Designing a nanobody against a Ycf48/Hcf136-like protein

The target is a photosynthesis system II assembly factor Ycf48/Hcf136-like domain-containing protein from land plants.

Target sequence: MGWRADGGLWLLVRGGGLFLSKGTGIVEDFEEALVQSRGFGILDVGYRSKDEAWAAGGSGVLLKTTKGGKTWVHDRAADNIPGNLYSVKFIGDNQGFVLGNDGVLLRYVG

Starting nanobody, numbered sequentially like the target: QVQLVESGGGLVQAGGSLRLACIASGRTSSIEAMAWFRQAPGKEREFVAAIIWDPTIEYYGESVKGRFTISRDNAKNTVYLQMNRLKPEDTAVYFCAAESPGFVFVPRQSSYQFWGQGTQVTVSS

A model of the two together, with the target as the first chain:
Amino acid sequence: MGWRADGGLWLLVRGGGLFLSKGTGIVEDFEEALVQSRGFGILDVGYRSKDEAWAAGGSGVLLKTTKGGKTWVHDRAADNIPGNLYSVKFIGDNQGFVLGNDGVLLRYVG
Amino acid sequence: QVQLVESGGGLVQAGGSLRLACIASGRTSSIEAMAWFRQAPGKEREFVAAIIWDPTIEYYGESVKGRFTISRDNAKNTVYLQMNRLKPEDTAVYFCAAESPGFVFVPRQSSYQFWGQGTQVTVSS
């Protein structure tokens, strides 16, 4: 699990489902995020800001939210990448990376 | 809403040089990366070079590293490809590509939303 940029939490469950806390406290209820991941599990989530984040997963799954995790849409940047995308990290202002199998590295530009 | 126009292609002898330009117009303030790809007859489109705006980072395909230099002129929304020590194997149509904010797999053509029509480079032996 990890922190959203708004101080809320996200967590991953067995089977690759994504859950988001309804508030910013650990005791808050969680709700399942609707992710269209073609049946592959989500492996990591990285927030750039309160509204913008990416979810990475198996078989080149990459999804983007612009609404803090309420909706997730396909990100074509990972199209035709056959391996898993297993890490999404943001460092400093606008440095961000997605890591995948076989040396795959996506870089945030912005 | 971004248009890209390549120029500077032509015929050159092996060992020679060319400088390609790609001029962006439209909503150019949204461009965060630009790249050059090339396609020889009967081959797949190949990554040549890319430049990211902030921080400024240059990427080169292995076959052109040390011979080609990518650069930019933000005042003119233009990216250049200086091609030195040209070989017949560099003969191709060269395409300019651009991408707005987001993740980019830099050498992968599917990461770029905007494309020019291409300019022909022919290197004779």
């Amino acid at each position: 699990m990890g922190w959203r940029a708004d101080g809320g939490l996200w967590l991953l469950v067995r089977g690759g489902g994504l859950f988001l806390s309804k508030g910013t406290g650990i005791v808050e209820d969680f709700e399942e995020a609707l992710v269209q991941s073609r049946g592959f599990g989500i492996l990591d989530v990285g927030y750039r800001s309160k509204d913008e984040a990416w979810a990475a997963g198996g078989s080149g799954v990459l999804l983007k939210t612009t609404k803090g995790g309420k909706t997730w849409v396909h990100d074509r940047a990972a199209d035709n990448i056959p391996g898993n995308l297993y890490s999404v990290k943001f460092i400093g202002d606008n440095q961000g990376f997605v890591l995948g199998n076989d040396g795959v590295l996506l870089r945030y530009v912005g | 809403q971004v248009q890209l126009v390549e120029s500077g292609g032509g015929l050159v002898q092996a060992g020679g040089s060319l400088r390609l330009a790609c001029i962006a117009s439209g909503r150019t303030s949204s461009i965060e990366a630009m790249a050059w790809f090339r396609q020889a007859p009967g081959k797949e489109r190949e990554f040549v070079a890319a430049i990211i705006w902030d921080p400024t980072i240059e990427y080169y395909g292995e076959s052109v590293k040390g011979r080609f230099t990518i650069s930019r002129d933000n005042a003119k929304n233009t990216v250049y490809l200086q091609m030195n020590r040209l070989k017949p194997e560099d003969t191709a149509v060269y395409f300019c590509a651009a991408e707005s904010p987001g993740f980019v797999f830099v050498p992968r053509q599917s990461s770029y939303q905007f494309w020019g029509q291409g300019t022909q480079v022919t290197v004779s032996s």

All structures and binding outcomes here are computed, and none has been measured.

1. What happens when the starting nanobody takes the mutations I52L and Y112H? Prediction: The mutant is far inferior by the score. Binder Ile52 in CDR2 originally rests against target Arg107 and Val109, while binder Tyr112 in CDR3 only grazes target Arg76. Leucine branches differently and may fit less well, but the mutant has no reliable pose, and neither mutation can be blamed alone.

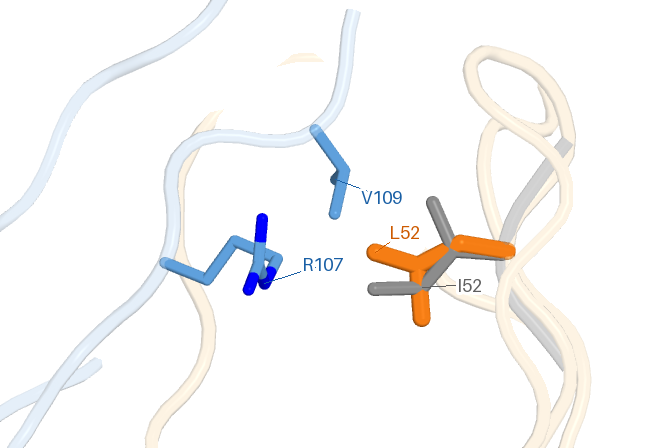
I52L is overlaid on the earlier pose near target Arg107 and Val109, with the old side chain gray, the new one orange and target residues blue. In every panel, a dashed line is a polar contact in that particular model; the text goes by what most predictions agree on, which may be fewer bonds.

2. How does the binder fare with F103Q and F105Y in CDR3? Prediction: By the score it is far inferior, and its placement is uncertain. Binder Phe103 normally sits among target Trp54, Phe90, Gly96, Phe97, Val98, Leu106, Arg107 and Tyr108, while binder Phe105 covers target Ile81, Val104 and Leu106. Both patches are largely hydrophobic, so burying an amide or hydroxyl there is probably costly.

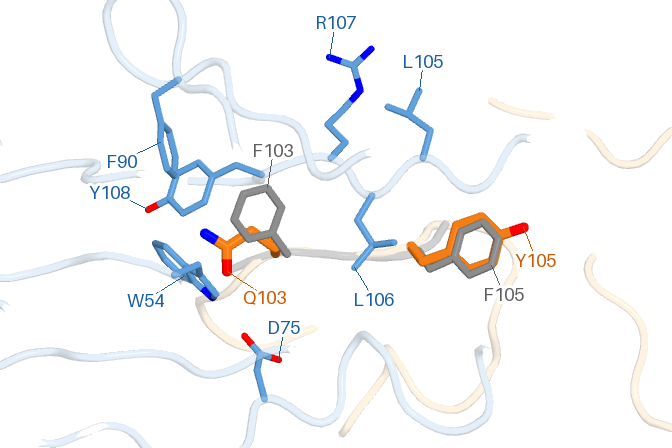
F103Q and F105Y are overlaid on the earlier pose beside target Trp54, Phe90, Leu106 and Tyr108.

3. What do G102P and S111I do in the same loop? Prediction: This mutant is also far inferior by the score, with no dependable pose. Binder Gly102 shares a backbone hydrogen bond with target Val109, and binder Ser111 bonds to the backbone of target Ala77. Proline restricts the backbone and lacks an amide hydrogen, while isoleucine lacks a hydroxyl, so either bond could suffer.

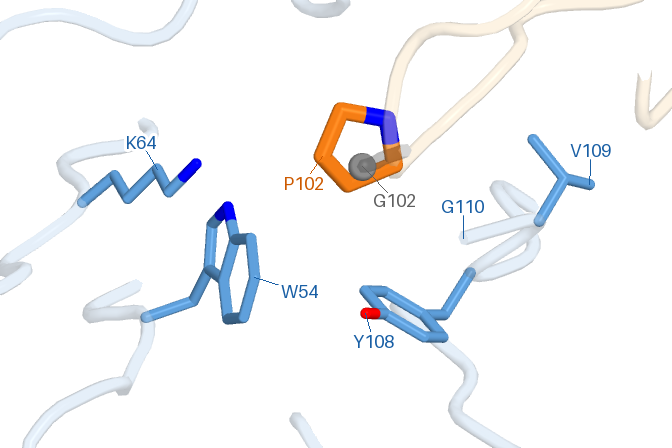
G102P appears with target Trp54, Lys64 and Val109.

4. What follows from combining Y59F, F103P and S110T? Prediction: The result is far inferior by the score and cannot be placed with confidence. Y59F removes the CDR2 hydroxyl that can bond to target Arg107, and F103P removes the ring filling the main hydrophobic patch. Threonine could keep binder Ser110's backbone bond to target Arg76. The missing ring is a likely cause, though it is not tested alone.

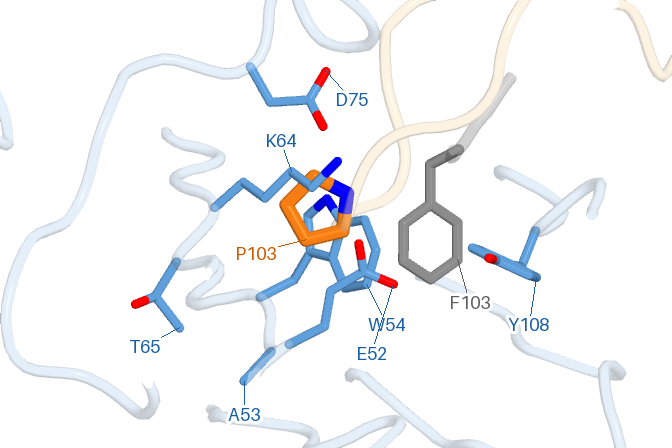
F103P is overlaid on the earlier pose near target Trp54, Lys64 and Tyr108.

5. How do S110E and S111A compare with the two original serines? Prediction: They are inferior by the score, so the start remains the best design so far. Binder Glu110 keeps the backbone bond to target Arg76, touches target Asp79 and bonds to target Asn80. Binder Ala111, however, loses the bond to target Ala77. That loss, or placing one acid beside another, may outweigh the added contacts.

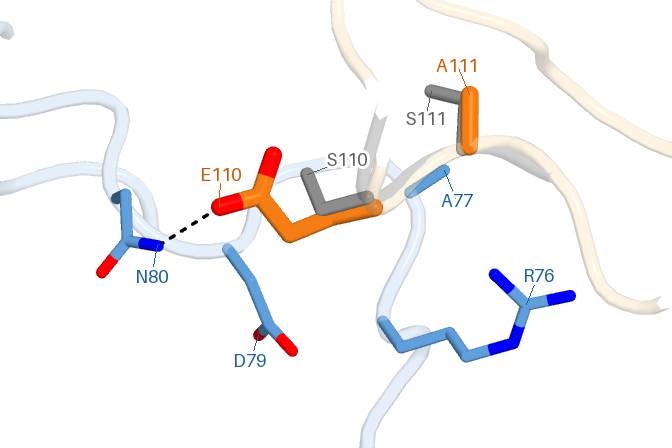
S110E and S111A are shown with target Arg76, Ala77, Asp79 and Asn80.

6. What about E32K in CDR1 with D54T in CDR2? Prediction: This mutant is superior by the score and becomes the best design so far. Binder Lys32 lies against target Val109 and Gly110 just as the glutamate does, position 54 remains peripheral, and binder Pro101 gains contact with target Gly110. Removing two acids and adding a base may suit the end of the target chain, but the credit belongs to the pair.

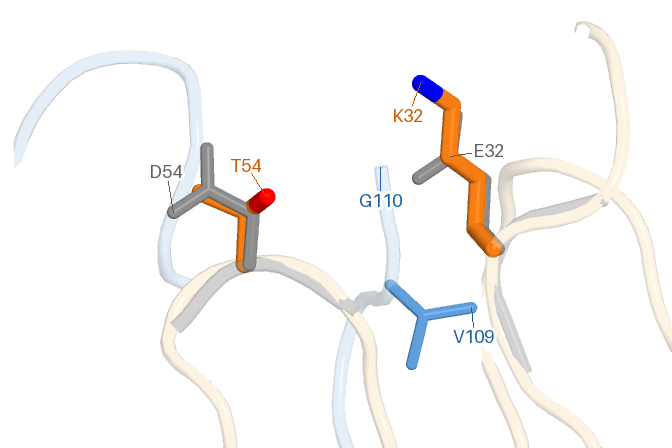
E32K and D54T appear beside target Val109 and Gly110.

7. With Lys32 and Thr54 carried forward in the binder, what do G102S and Q113A bring? Prediction: The mutant is far inferior by the score and has no trustworthy pose. Binder Gln113 only brushes target Arg76 beforehand, whereas binder Gly102 bonds to the backbone of target Val109. Serine may disturb that pairing without adding a compensating interaction, although Q113A could also matter.

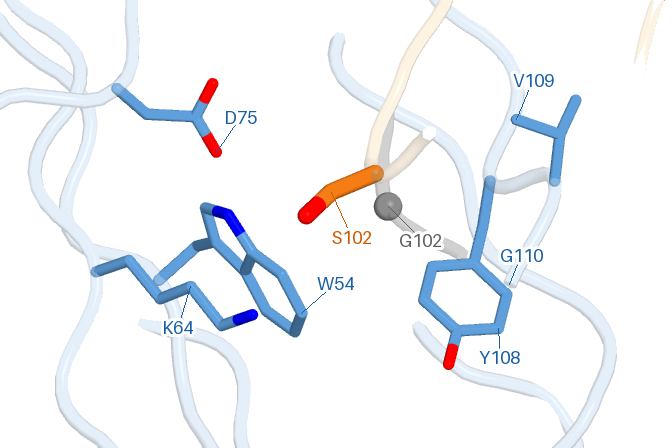
G102S is shown among target Trp54, Lys64, Asp75 and Val109.

8. Where do Y59Q, G102Y and R108L leave the design? Prediction: They leave it far inferior by the score, with its position unresolved. Beforehand, binder Tyr59 bonds to target Arg107, binder Gly102 pairs with target Val109, and binder Arg108 skims target Asp79, Asn80 and Ile81. A large ring at 102 may crowd the paired backbones, and the shorter glutamine may miss its partner.

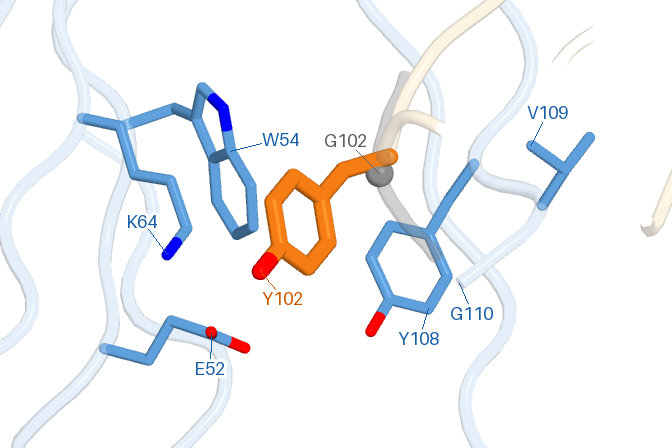
G102Y is drawn with target Glu52, Trp54, Lys64 and Val109.

9. What is the effect of E99D, P101T and G102D, all in CDR3? Prediction: The mutant is superior by the score, and all three mutations carry forward. Binder Asp102 keeps the backbone bond to target Val109, adds another to target Gly110, meets target Trp54 and forms a salt bridge with target Lys64, despite the like charge of target Asp75 nearby. Binder residue 101 shifts from target Gly110 to Ala77. In exchange, binder Asp99 loses the salt bridge to target Arg76, and binder Phe103 trades target Phe90 and Gly96 for Ala77. The new charge pairing plausibly pays for a side chain at 102, though its contribution is not isolated.

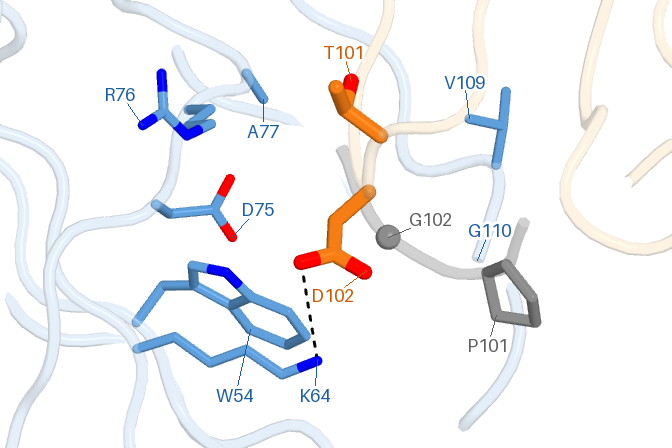
G102D and P101T appear with target Trp54, Lys64, Asp75, Ala77, Val109 and Gly110.

10. How does this design respond to S110G and Q113A? Prediction: By the score, the mutant is inferior. Binder Gly110 still bonds to target Asn80, using its own backbone, and position 113 has no lasting contact either way. Binder Arg108 gains a bond to target Asn80, but binder Phe103 loses target Ala77 and binder Phe105 loses target Ile81. Looser hydrophobic packing may explain the decline.

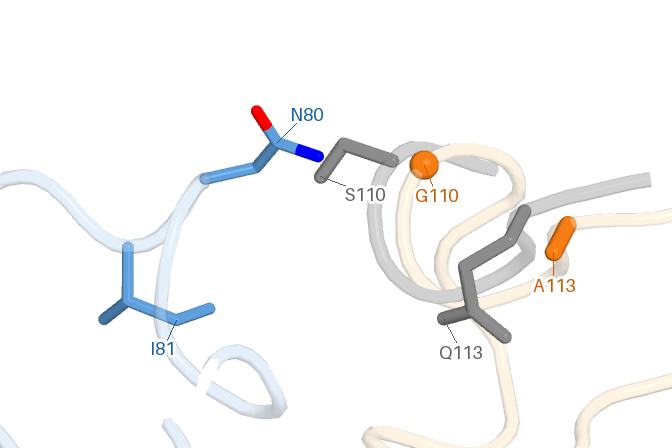
S110G and Q113A are shown with target Asn80 and Ile81.

11. What if S110G comes with P55T instead? Prediction: This pairing is superior by the score and becomes the best design so far. Binder Gly110 now only grazes target Asn80, giving up the serine's hydrogen bond, while binder Phe105 gains target Leu105 and binder Arg108 settles against target Ile81. Better packing may help. However, position 55 in CDR2 has no stable contact before or after, so the contacts do not explain why the partner mutation matters.

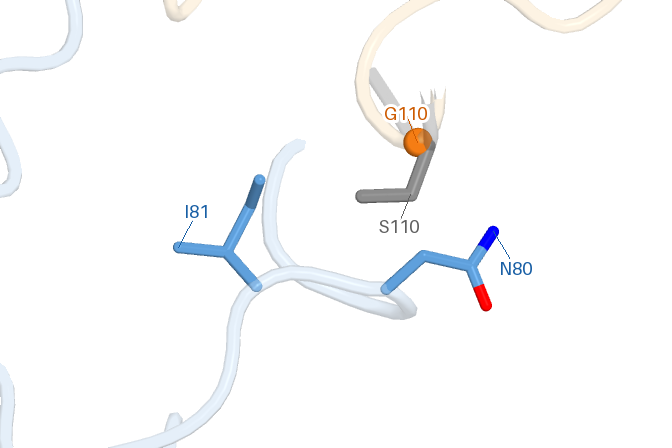
S110G is drawn beside target Asn80 and Ile81.

12. What comes of adding G110R and S111A? Prediction: The outcome is far inferior by the score. Binder Arg110 engages target Asn80 more closely than glycine does, but binder Ala111 loses the serine's light contact with target Ala77 and Ile81. Binder Phe103 and Phe105 also lose those two residues, respectively, suggesting that a local gain comes at the expense of the loop's overall fit.

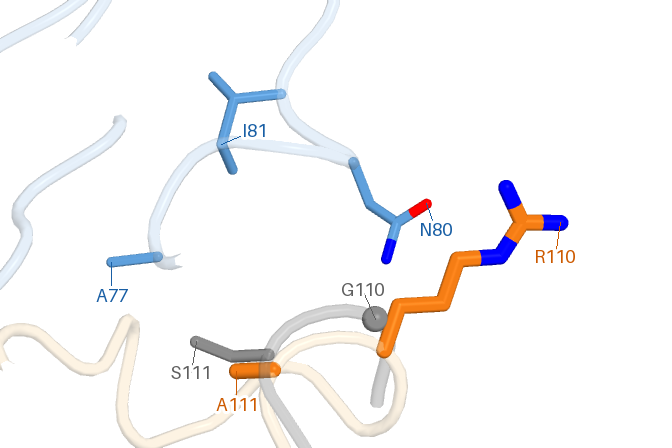
G110R and S111A appear near target Ala77, Asn80 and Ile81.

13. How do I52F and T101R perform together? Prediction: They are far inferior by the score. Binder Phe52 reaches target Arg107 as well as Val109, and binder Arg101 adds a bond to the backbone of target Arg76. Meanwhile, binder Asp102 loses its backbone bond to target Gly110, and binder Phe103 leaves target Ala77. The larger side chains may displace interactions more useful than those they add.

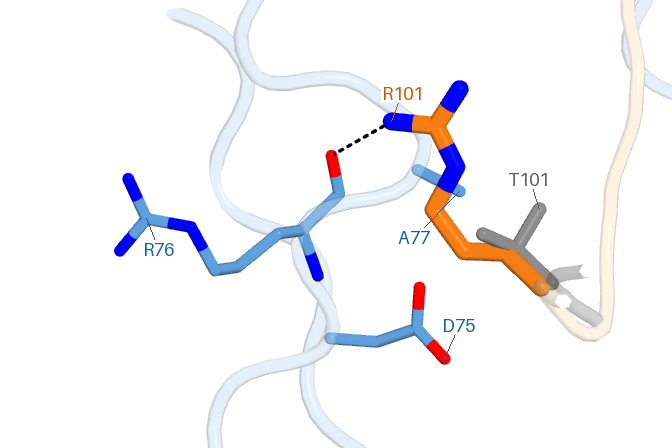
T101R is shown with target Asp75, Arg76 and Ala77.

14. What happens with K32W and I52Q? Prediction: Far inferior by the score, this mutant finds no convincing pose. In the best design so far, binder Lys32 and Ile52 both lean on target Val109, and the lysine also reaches target Gly110. A bulky indole and a polar amide may be poor replacements around that small hydrophobic valine.

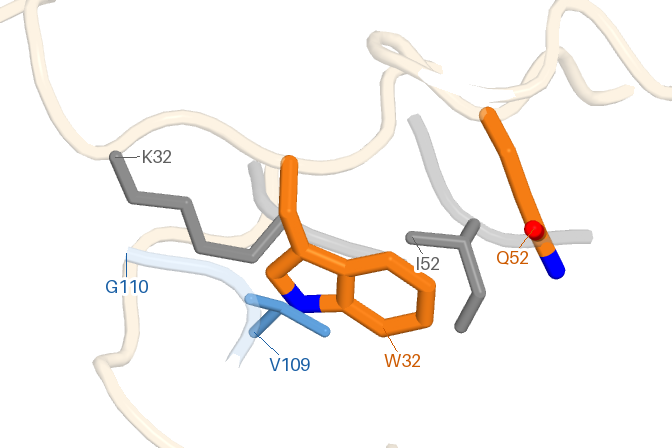
K32W and I52Q are drawn with target Val109 and Gly110.

15. How does CDR3 take T101G, V104I and F105M? Prediction: The mutant is inferior by the score. Binder Ile104 preserves the backbone bond to target Arg107 and the contact with target Val109. Binder Gly101 gives up packing against target Arg76 and Ala77, while binder Met105 loses target Ile81 and only skims the stretch from Gly103 to Leu106. A salt bridge from binder Asp99 to target Arg76 appears, but seemingly cannot offset the thinner packing.

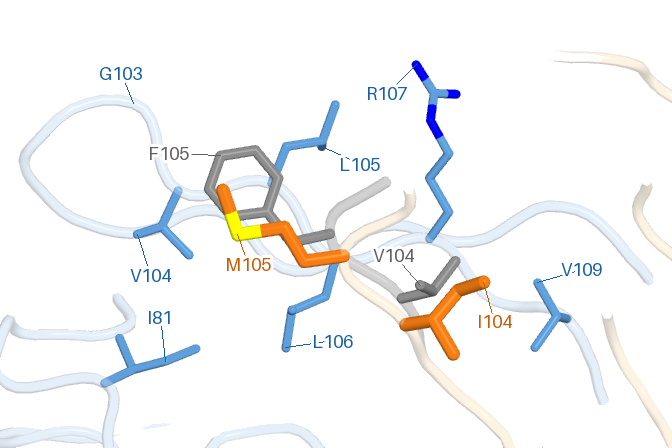
F105M and V104I appear with target Ile81, Val104, Leu105, Leu106, Arg107 and Val109.

16. What do F103I and G110L change? Prediction: They make the design far inferior by the score. Binder Ile103 remains hydrophobic but no longer reaches target Phe97 and Val98. Binder Leu110 gains a backbone bond to target Arg76 and rests against target Asn80, while binder Lys32 loses target Val109. The hydrophobic patch probably favors phenylalanine's size and flat shape, though the leucine may contribute to the decline.

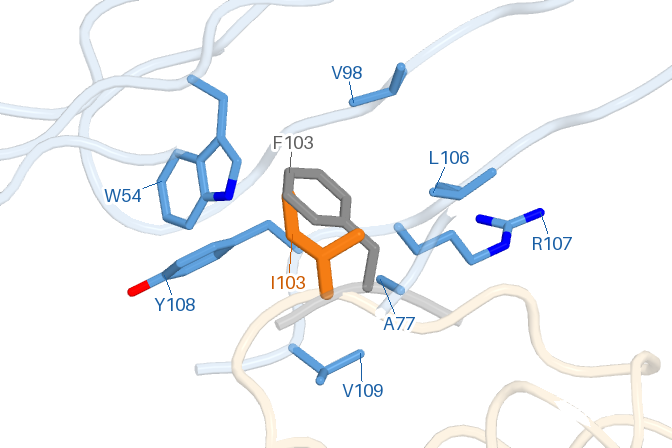
F103I is shown among target Trp54, Val98, Leu106 and Tyr108.

17. What results from K32E together with F105I? Prediction: By the score, the mutant is far inferior. Binder Glu32 keeps target Val109 but loses target Gly110, and binder Ile105 keeps target Ile81 and Leu106 but loses target Val104 and Leu105. Binder Arg108 also leaves target Ile81. Reduced coverage of the strand and the restored negative charge are both plausible causes.

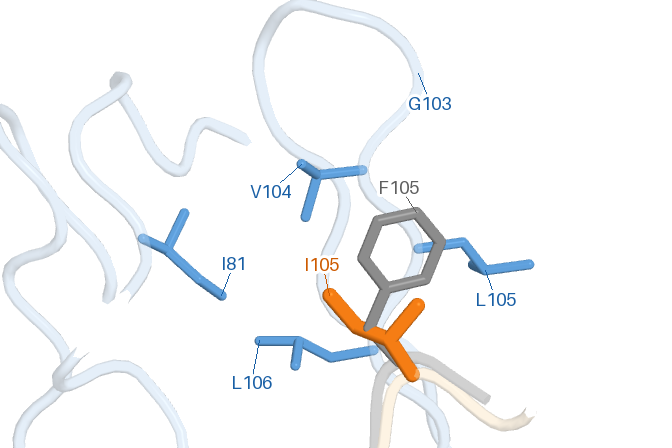
F105I appears beside target Ile81, Val104, Leu105 and Leu106.

18. How does the binder fare with K32Y, T101F and D102F? Prediction: It is far inferior by the score, and no reliable pose emerges. Rings replace binder Lys32 beside target Val109 and Gly110, binder Thr101 beside target Arg76 and Ala77, and binder Asp102 beside target Lys64. The salt bridge to that lysine becomes impossible, and the added bulk may crowd the backbone pairing.

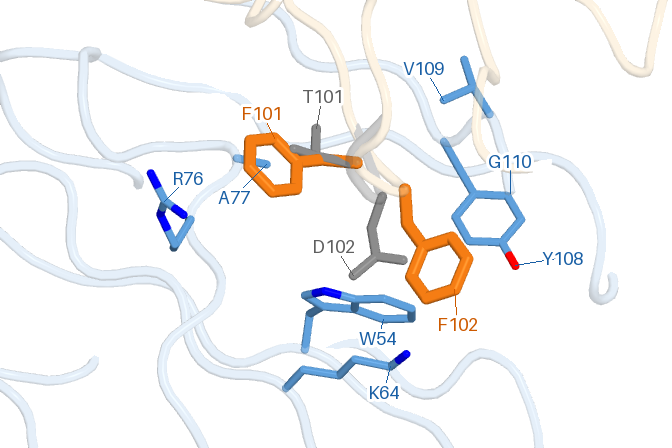
D102F and T101F are drawn with target Trp54, Lys64, Arg76, Ala77 and Val109.

The best design overall is mutant 11, which carries E32K, D54T, P55T, E99D, P101T, G102D and S110G. It is far superior to the start by the score, and its interface is predicted with confidence.

Final sequence: QVQLVESGGGLVQAGGSLRLACIASGRTSSIKAMAWFRQAPGKEREFVAAIIWTTTIEYYGESVKGRFTISRDNAKNTVYLQMNRLKPEDTAVYFCAADSTDFVFVPRQGSYQFWGQGTQVTVSS

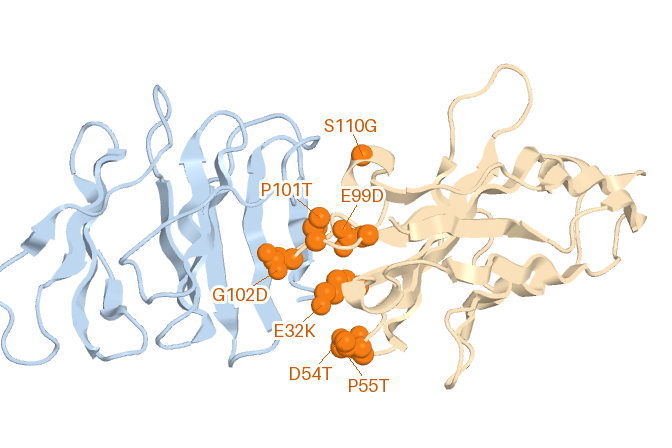
The whole final complex has the target in pale blue and the binder in pale orange, with side chains that differ from the start as orange spheres.

For this target, the predictions favor a CDR3 that pairs its backbone with the end of the target chain, joining binder Val104 to target Arg107 and binder Asp102 to target Val109 and Gly110. They favor phenylalanine at binder positions 103 and 105, the first against target Trp54, Phe97, Val98 and Tyr108, the second against target Ile81 and Val104 through Leu106. At binder position 102, they prefer a short acid that reaches target Lys64.

Around this core, the favored binder places Lys32 and Ile52 against target Val109, Tyr59 against target Arg107, Thr101 against target Arg76 and Ala77, and Arg108 against target Ile81. Its Ser100 bonds to target Arg76, and it keeps a small Gly110 beside Ser111.

The predictions disfavor mutants that replace either phenylalanine, put proline, serine or an aromatic ring at binder position 102, or add bulk at positions 32, 52, 101 or 110. Because the mutations come in groups, these preferences are inferences, but they suggest that extra contacts at the edge are worth little when the central packing loosens.